# Side-chain choices in a nanobody against an SCP-2 protein

The target was an SCP-2 sterol transfer family protein from Actinocatenispora, or possibly one domain of it.

Target sequence: MATVEECRQALDTLSERMVAHAAELSSTVNLDRRMVLRLRDLGVAFRGRMNDGAITEIEPGDDPKARIQIELTSDDLVAMVDGQLDFARSWAAGRVSVKANVLDLLKLRKLL

Starting nanobody sequence: EVQLVESGGGLVQAGGSLRLSCVASGITISNDSVAWYRQPPGNERDWVATIYEESTYYADSVKGRFTVSRDNAKNTLYLQMNSLEPEDTATYYCWDSDNRIWGQGTLVTVSS

The site combined the target's N-terminus and first helix (Met1 to Arg8), a loop and strand (Arg40 to Phe46), and another loop (Pro60 to Asp62). Numbering is sequential along each chain, rather than by an antibody convention. All structures and outcomes here were computed, not measured.

Every replacement was made in the binder, on the running best, which was initially the starting nanobody.

## 1. S97Y

Ser97, in CDR3, hydrogen-bonded to the backbone of target Val4. With S97Y, the binder was predicted to bind less tightly. No reliable pose emerged, and the ring was probably too bulky to sit so near the target's main chain.

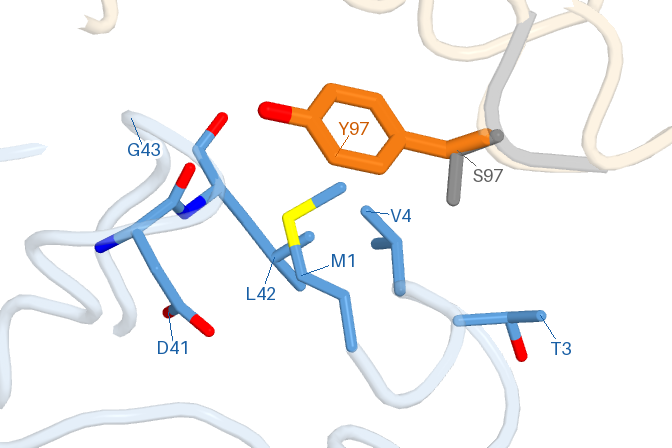
S97Y overlaid on the earlier pose near target Thr3 and Val4, with the old side chain gray, the new one orange and target residues blue. Only one of the repeated predictions is pictured each time, with dashes for its possible hydrogen bonds; a bond that most other predictions lack is treated as absent in the text.

## 2. Y52G

Tyr52, in CDR2, lay against target Val4, Val44 and Pro60 and hydrogen-bonded to Arg8. Y52G sent predicted binding down from the running best. The model could not place the binder confidently, plausibly because glycine removed a ring that bridged all three parts of the site.

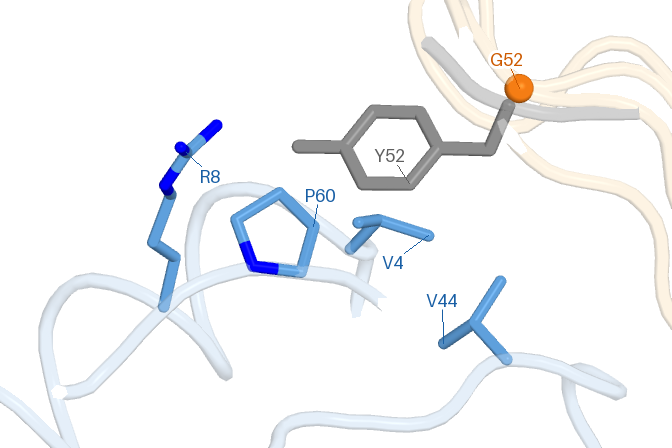
Y52G overlaid on the earlier pose, with target Val4, Arg8, Val44 and Pro60.

## 3. S33N, Y52H and E53R

Ser33, in CDR1, touched target Val4, while Tyr52 bridged the site and Glu53, in CDR2, met Pro60 and formed a salt bridge with Arg8. Together, S33N, Y52H and E53R seemed to hurt predicted binding. The pose was uncertain. Placing arginine near target Arg8 may have caused repulsion, but the three effects could not be separated.

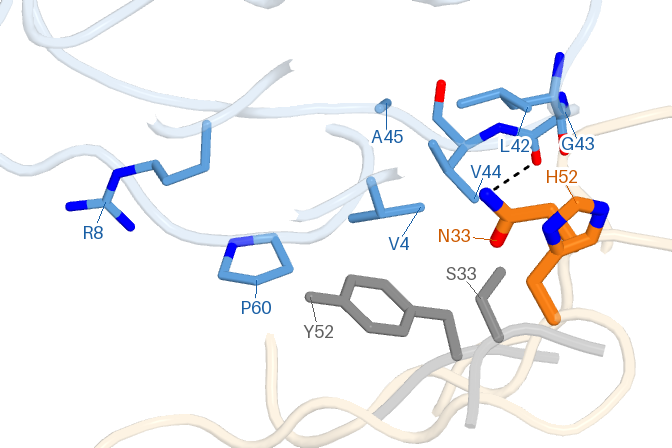
Y52H and S33N near target Val4, Arg8, Val44 and Pro60.

## 4. Y57Q

Tyr57, in CDR2, covered target Gly43, Val44, Ala45 and Gly61 and hydrogen-bonded to the Gly61 backbone. In the model, Y57Q was probably indistinguishable from the running best, and it was not kept. Glutamine touched Gly43 and Asp62, while binder Tyr52 and Glu53 lost their bonds to Arg8. The contacts did not explain why these losses cost so little.

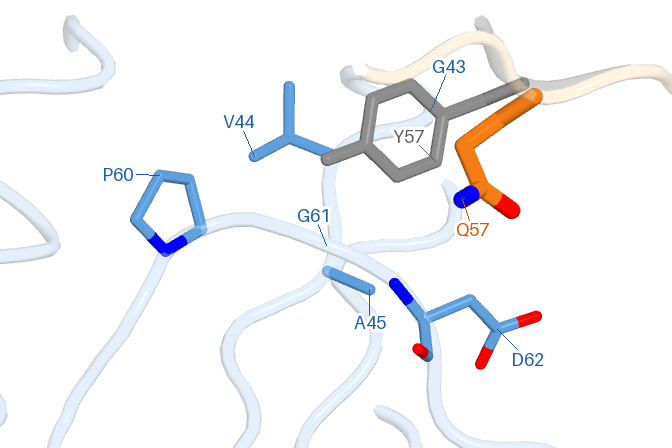
Y57Q beside target Gly43 to Ala45 and Pro60 to Asp62.

## 5. S33I

The binder's Ser33 rested against target Val4. Given S33I, the model expected diminished binding. It found no dependable pose. Isoleucine could in principle suit a valine neighbour, but its branch next to the backbone may have crowded this spot.

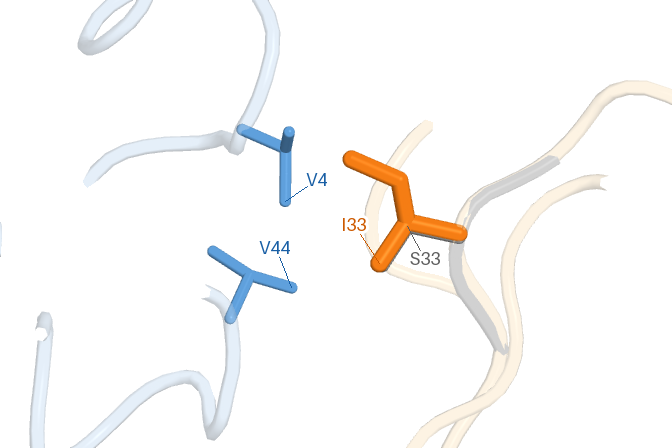
S33I overlaid on the earlier pose, with target Val4 and Val44.

## 6. S33T

Threonine preserved the hydroxyl of Ser33, the neighbour of target Val4, and added a methyl group. The predicted interface for S33T was likely worse than that of the running best. The placement was again uncertain. Threonine shares isoleucine's beta branch, which suggested a problem of shape.

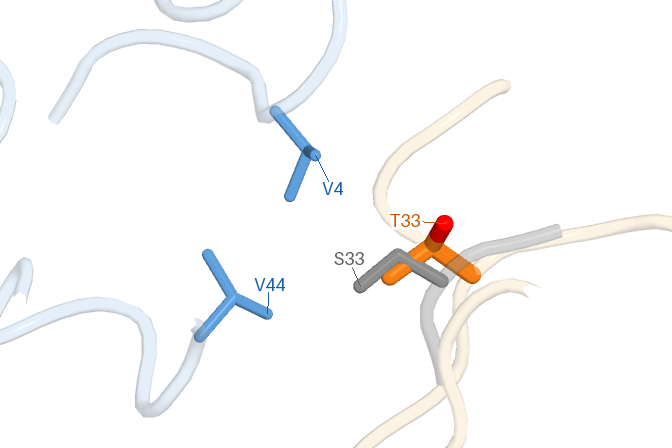
S33T beside target Val4 and Val44.

## 7. D98N

Asp98, in CDR3, had no persistent contact with the target. With D98N, the binder was predicted to bind more tightly, and this became the running best. Asparagine made no lasting contact either, so the contacts offered no explanation. Removing a negative charge in the vicinity of target Glu5 may have helped.

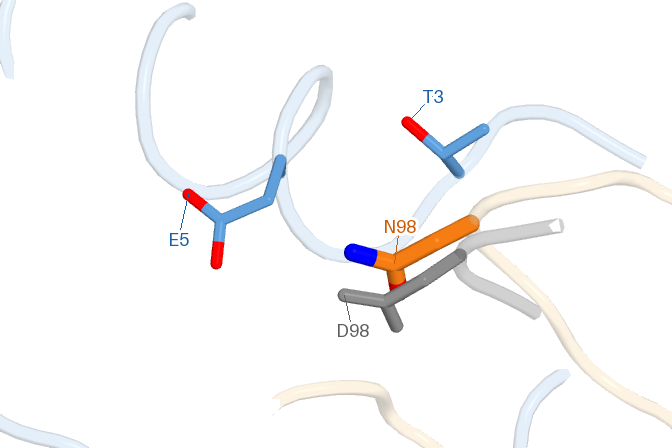
D98N with target Thr3 and Glu5.

## 8. S33A

Ser33 still touched target Val4, and alanine removed only its hydroxyl. S33A moved predicted binding up and was carried forward alongside D98N. Alanine kept the Val4 contact, and a nonpolar, unbranched side chain probably suited that hydrophobic surface better.

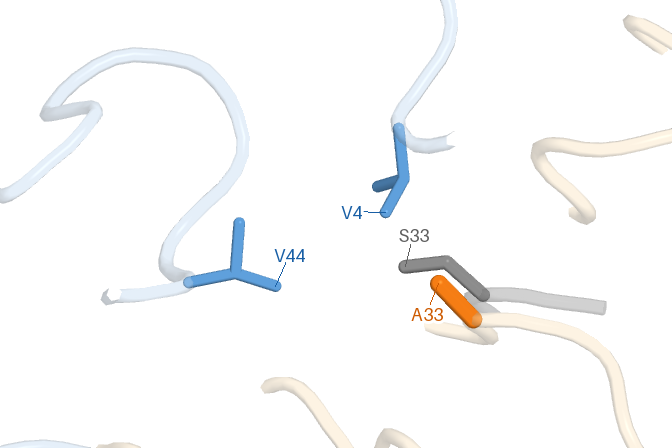
S33A beside target Val4 and Val44.

## 9. S97N

In the running best, Ser97 both touched target Val4 and hydrogen-bonded to its backbone. S97N seemed to help predicted binding and was retained. Asparagine bonded to the backbones of Ala2 and Val4 and lay against Thr3, although binder Thr50 lost a contact with Val44. An amide can both donate and accept hydrogen bonds, which likely suited this exposed main chain.

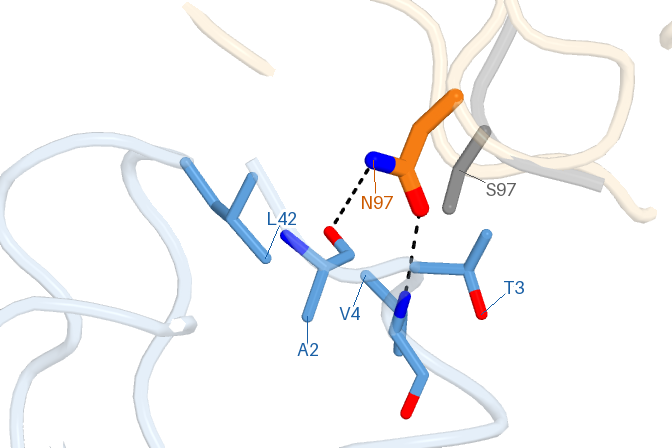
S97N near target Ala2, Thr3, Val4 and Leu42.

## 10. N97I

Asn97 held the backbone of target Ala2 and Val4 and touched Thr3. N97I was predicted to be far looser than the running best. No trustworthy pose remained. Isoleucine is close to asparagine in size but its side chain cannot hydrogen-bond, suggesting that the polar group mattered.

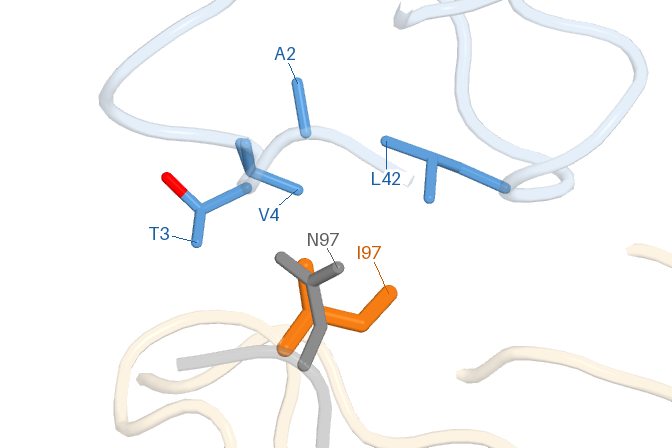
N97I near target Ala2, Thr3, Val4 and Leu42.

## 11. Y57H

Tyr57 lay over target Gly43 to Ala45 and bonded to the Gly61 backbone. Given Y57H, the model expected greatly diminished binding. Histidine touched only Gly43 and Asp62, giving up part of the strand. Yet glutamine had made the same contacts in an earlier background with little effect, so lost packing could not fully explain the drop.

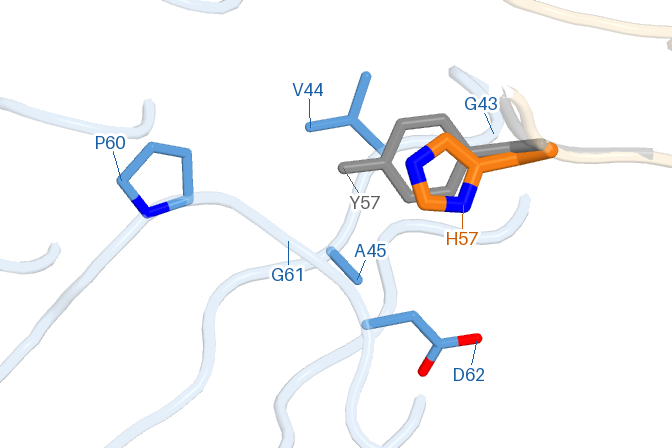
Y57H beside target Gly43 to Ala45 and Pro60 to Asp62.

## 12. A33M, S55T and Y57F

Ala33 touched target Val4, Ser55 in CDR2 grazed Gly61, and Tyr57 covered the strand while bonding to Gly61. The predicted interface for A33M, S55T and Y57F was likely better than that of the running best, and all three were kept.

Met33 reached Val4, Leu42 and Val44, Thr55 met Pro60, and Phe57 spanned Gly43 to Ala45, Pro60 and Gly61. Binder Tyr52 exchanged Val44 for Phe46, and Glu53 lost its salt bridge to Arg8. Broader nonpolar packing probably outweighed the lost polar bonds, though no single replacement could be credited.

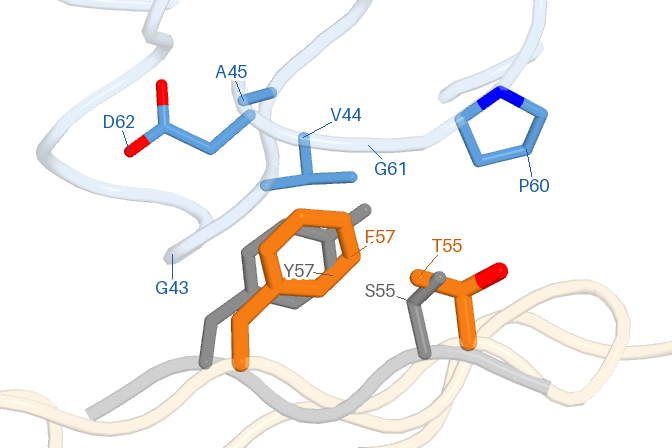
Y57F and S55T beside target Gly43 to Ala45 and Pro60 to Asp62.

## 13. R100Y

Arg100, in CDR3, rested on target Thr3 and formed a salt bridge with Glu6. With R100Y, the binder was predicted to bind much less tightly. Its position became uncertain, perhaps because a rigid, neutral ring could not replace a flexible, positive partner for Glu6.

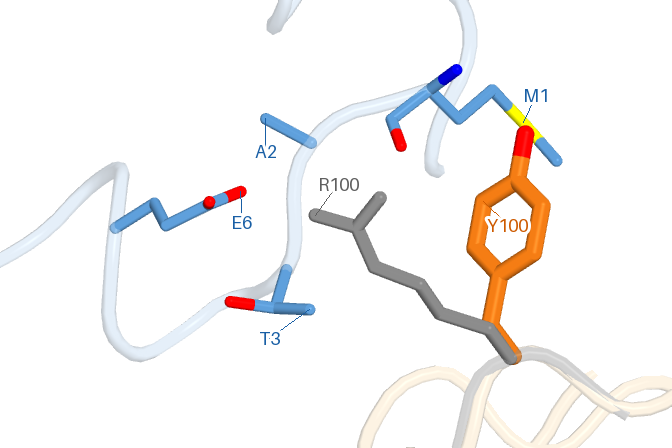
R100Y overlaid on the earlier pose, with target Met1 to Thr3 and Glu6.

## 14. E53V

By this stage, Glu53 touched only target Pro60. E53V brought predicted binding down from the running best. Valine kept that contact, so packing did not account for the result. Glutamate may still have been attracted to nearby Arg8 without a steady salt bridge.

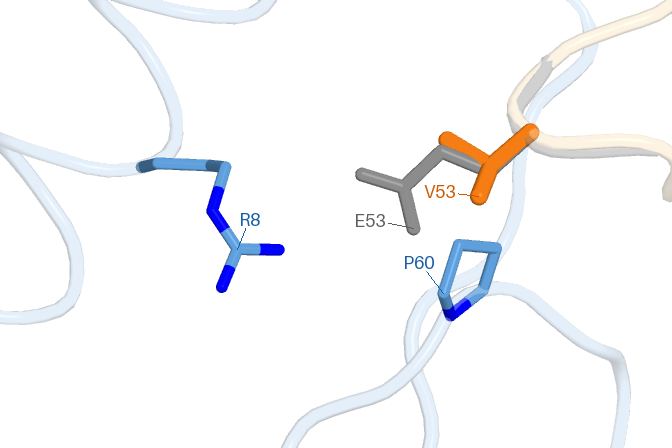
E53V with target Arg8 and Pro60.

## 15. T55S, F57Y and N97S

Thr55 touched target Pro60, Phe57 spanned the strand and adjacent loop, and Asn97 bonded to the Ala2 and Val4 backbones. Restoring the starting residues with T55S, F57Y and N97S seemed to hurt predicted binding severely. No convincing pose was found. Two parts of the interface had probably weakened at once, in unknown proportions.

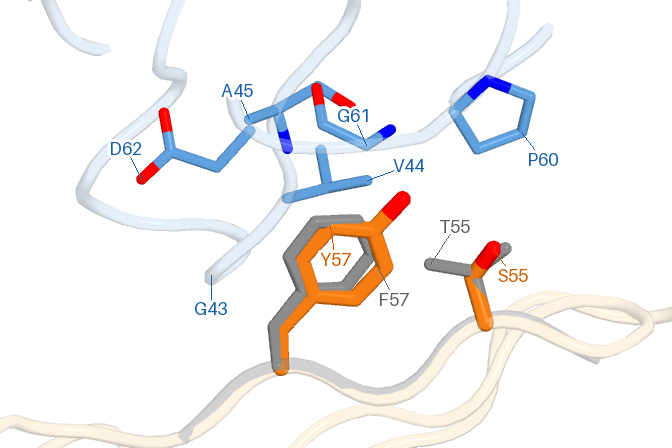
F57Y and T55S overlaid on the earlier pose, with target Gly43 to Ala45 and Pro60 to Asp62.

## 16. R100H

Arg100 paired with target Glu6 and lay against Thr3. R100H was probably looser than the running best in the model. Histidine retained Thr3, and binder Trp95 gained a contact with Leu42, but the salt bridge disappeared. A shorter, mostly neutral side chain was likely a poor partner for Glu6.

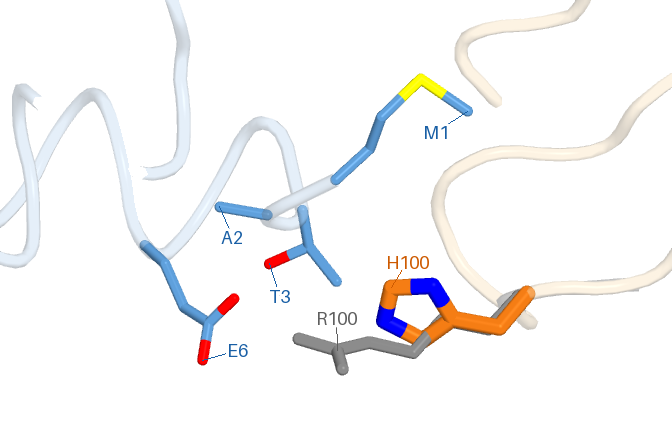
R100H near target Met1 to Thr3 and Glu6.

## 17. E53R

Glu53 sat against target Pro60, with Arg8 nearby. Given E53R, the model expected sharply diminished binding. Arginine made no lasting contact, and binder Phe57 also lost Pro60. Repulsion from Arg8 would fit the ordering here, with the acid best, neutral valine worse and the base worst.

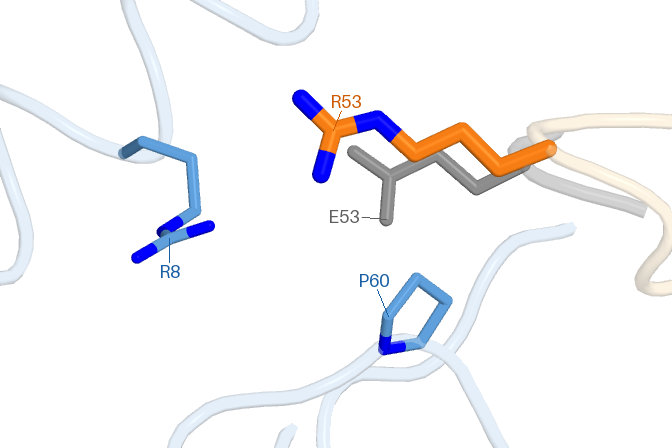
E53R with target Arg8 and Pro60.

## 18. V34L, T55S and F57Y

Val34, in CDR1, had no regular target contact, whereas Thr55 and Phe57 both touched target Pro60. The predicted interface for V34L, T55S and F57Y was likely far worse than that of the running best.

Neither Leu34 nor Ser55 engaged the target, and Tyr57 covered only Gly43 to Ala45. Binder Tyr52 returned from Phe46 to Val44, and Glu53 regained its salt bridge to Arg8. That bridge apparently could not offset reduced packing on the Pro60 loop, although Leu34 may also have contributed to the drop.

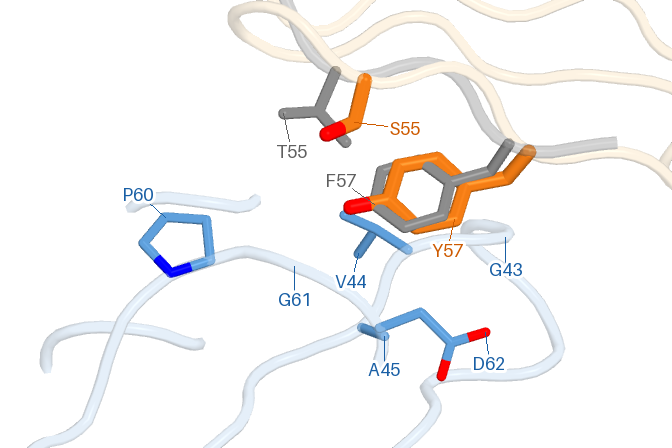
F57Y and T55S beside target Gly43 to Ala45 and Pro60 to Asp62.

## 19. M33K, Y52F and W95L

Met33 contacted target Val4, Leu42 and Val44, Tyr52 met Val4, Phe46 and Pro60, and Trp95 in CDR3 lay on Met1. With M33K, Y52F and W95L, the binder was predicted to bind far less tightly.

It adopted a different pose: Lys33 touched target Trp91 and Ala92 and bonded to the Trp91 backbone, Phe52 met Trp91 and Leu105, and Leu95 had no stable partner. A charge in the hydrophobic patch may have disfavored the original site, but the replacements were not tested separately.

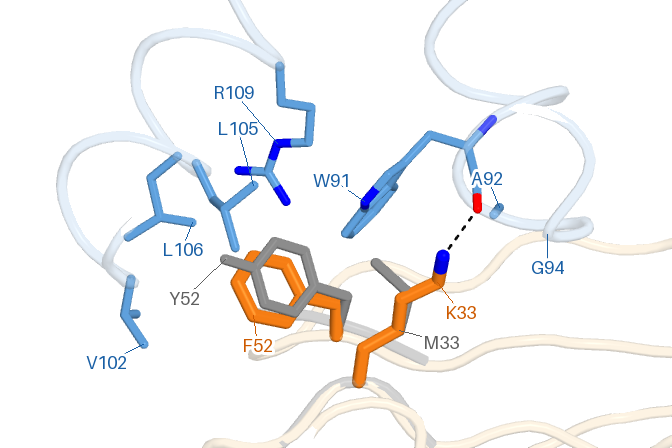
Y52F and M33K near target Trp91, Ala92 and Leu105, with the old binder overlaid on the new pose.

## The overall best design

Design 12 was the best overall, differing from the start by S33M, S55T, Y57F, S97N and D98N. Its predicted binding was far better than that of the starting nanobody, and its interface was modelled confidently.

Final sequence: EVQLVESGGGLVQAGGSLRLSCVASGITISNDMVAWYRQPPGNERDWVATIYEETTFYADSVKGRFTVSRDNAKNTLYLQMNSLEPEDTATYYCWDNNNRIWGQGTLVTVSS

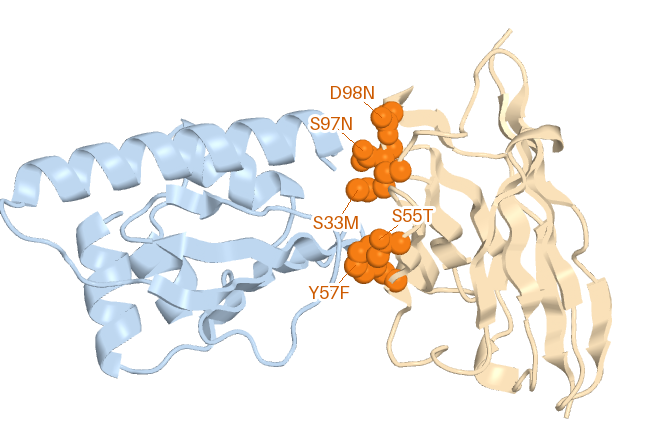
The final complex, with the target pale blue, the binder pale orange and side chains that differ from the start as orange spheres.

## What this target wanted from a binder

At the target's N-terminus, the predictions favored polar partners: binder Asn97 for the Ala2 and Val4 backbones and Arg100 for Glu6. Neutral Asn98 was preferred to aspartate despite making no steady contact.

Across target Val4, the strand and the Pro60 loop, they favored broad packing by Tyr52 and by Met33, Thr55 and Phe57, the last three supported only in combination. Glu53 remained the preferred residue near Arg8. Binder Tyr37 and Thr50 bonded to the backbone of target Asp41 to Gly43, Trp47 touched Gly43, and Trp95 and Trp102 met Met1, but none was tested alone.

The predictions argued against beta-branched residues at binder position 33, removing the ring at 52, valine and especially arginine at 53, histidine at 57, bulky or nonpolar residues at 97, and giving up the positive charge at 100.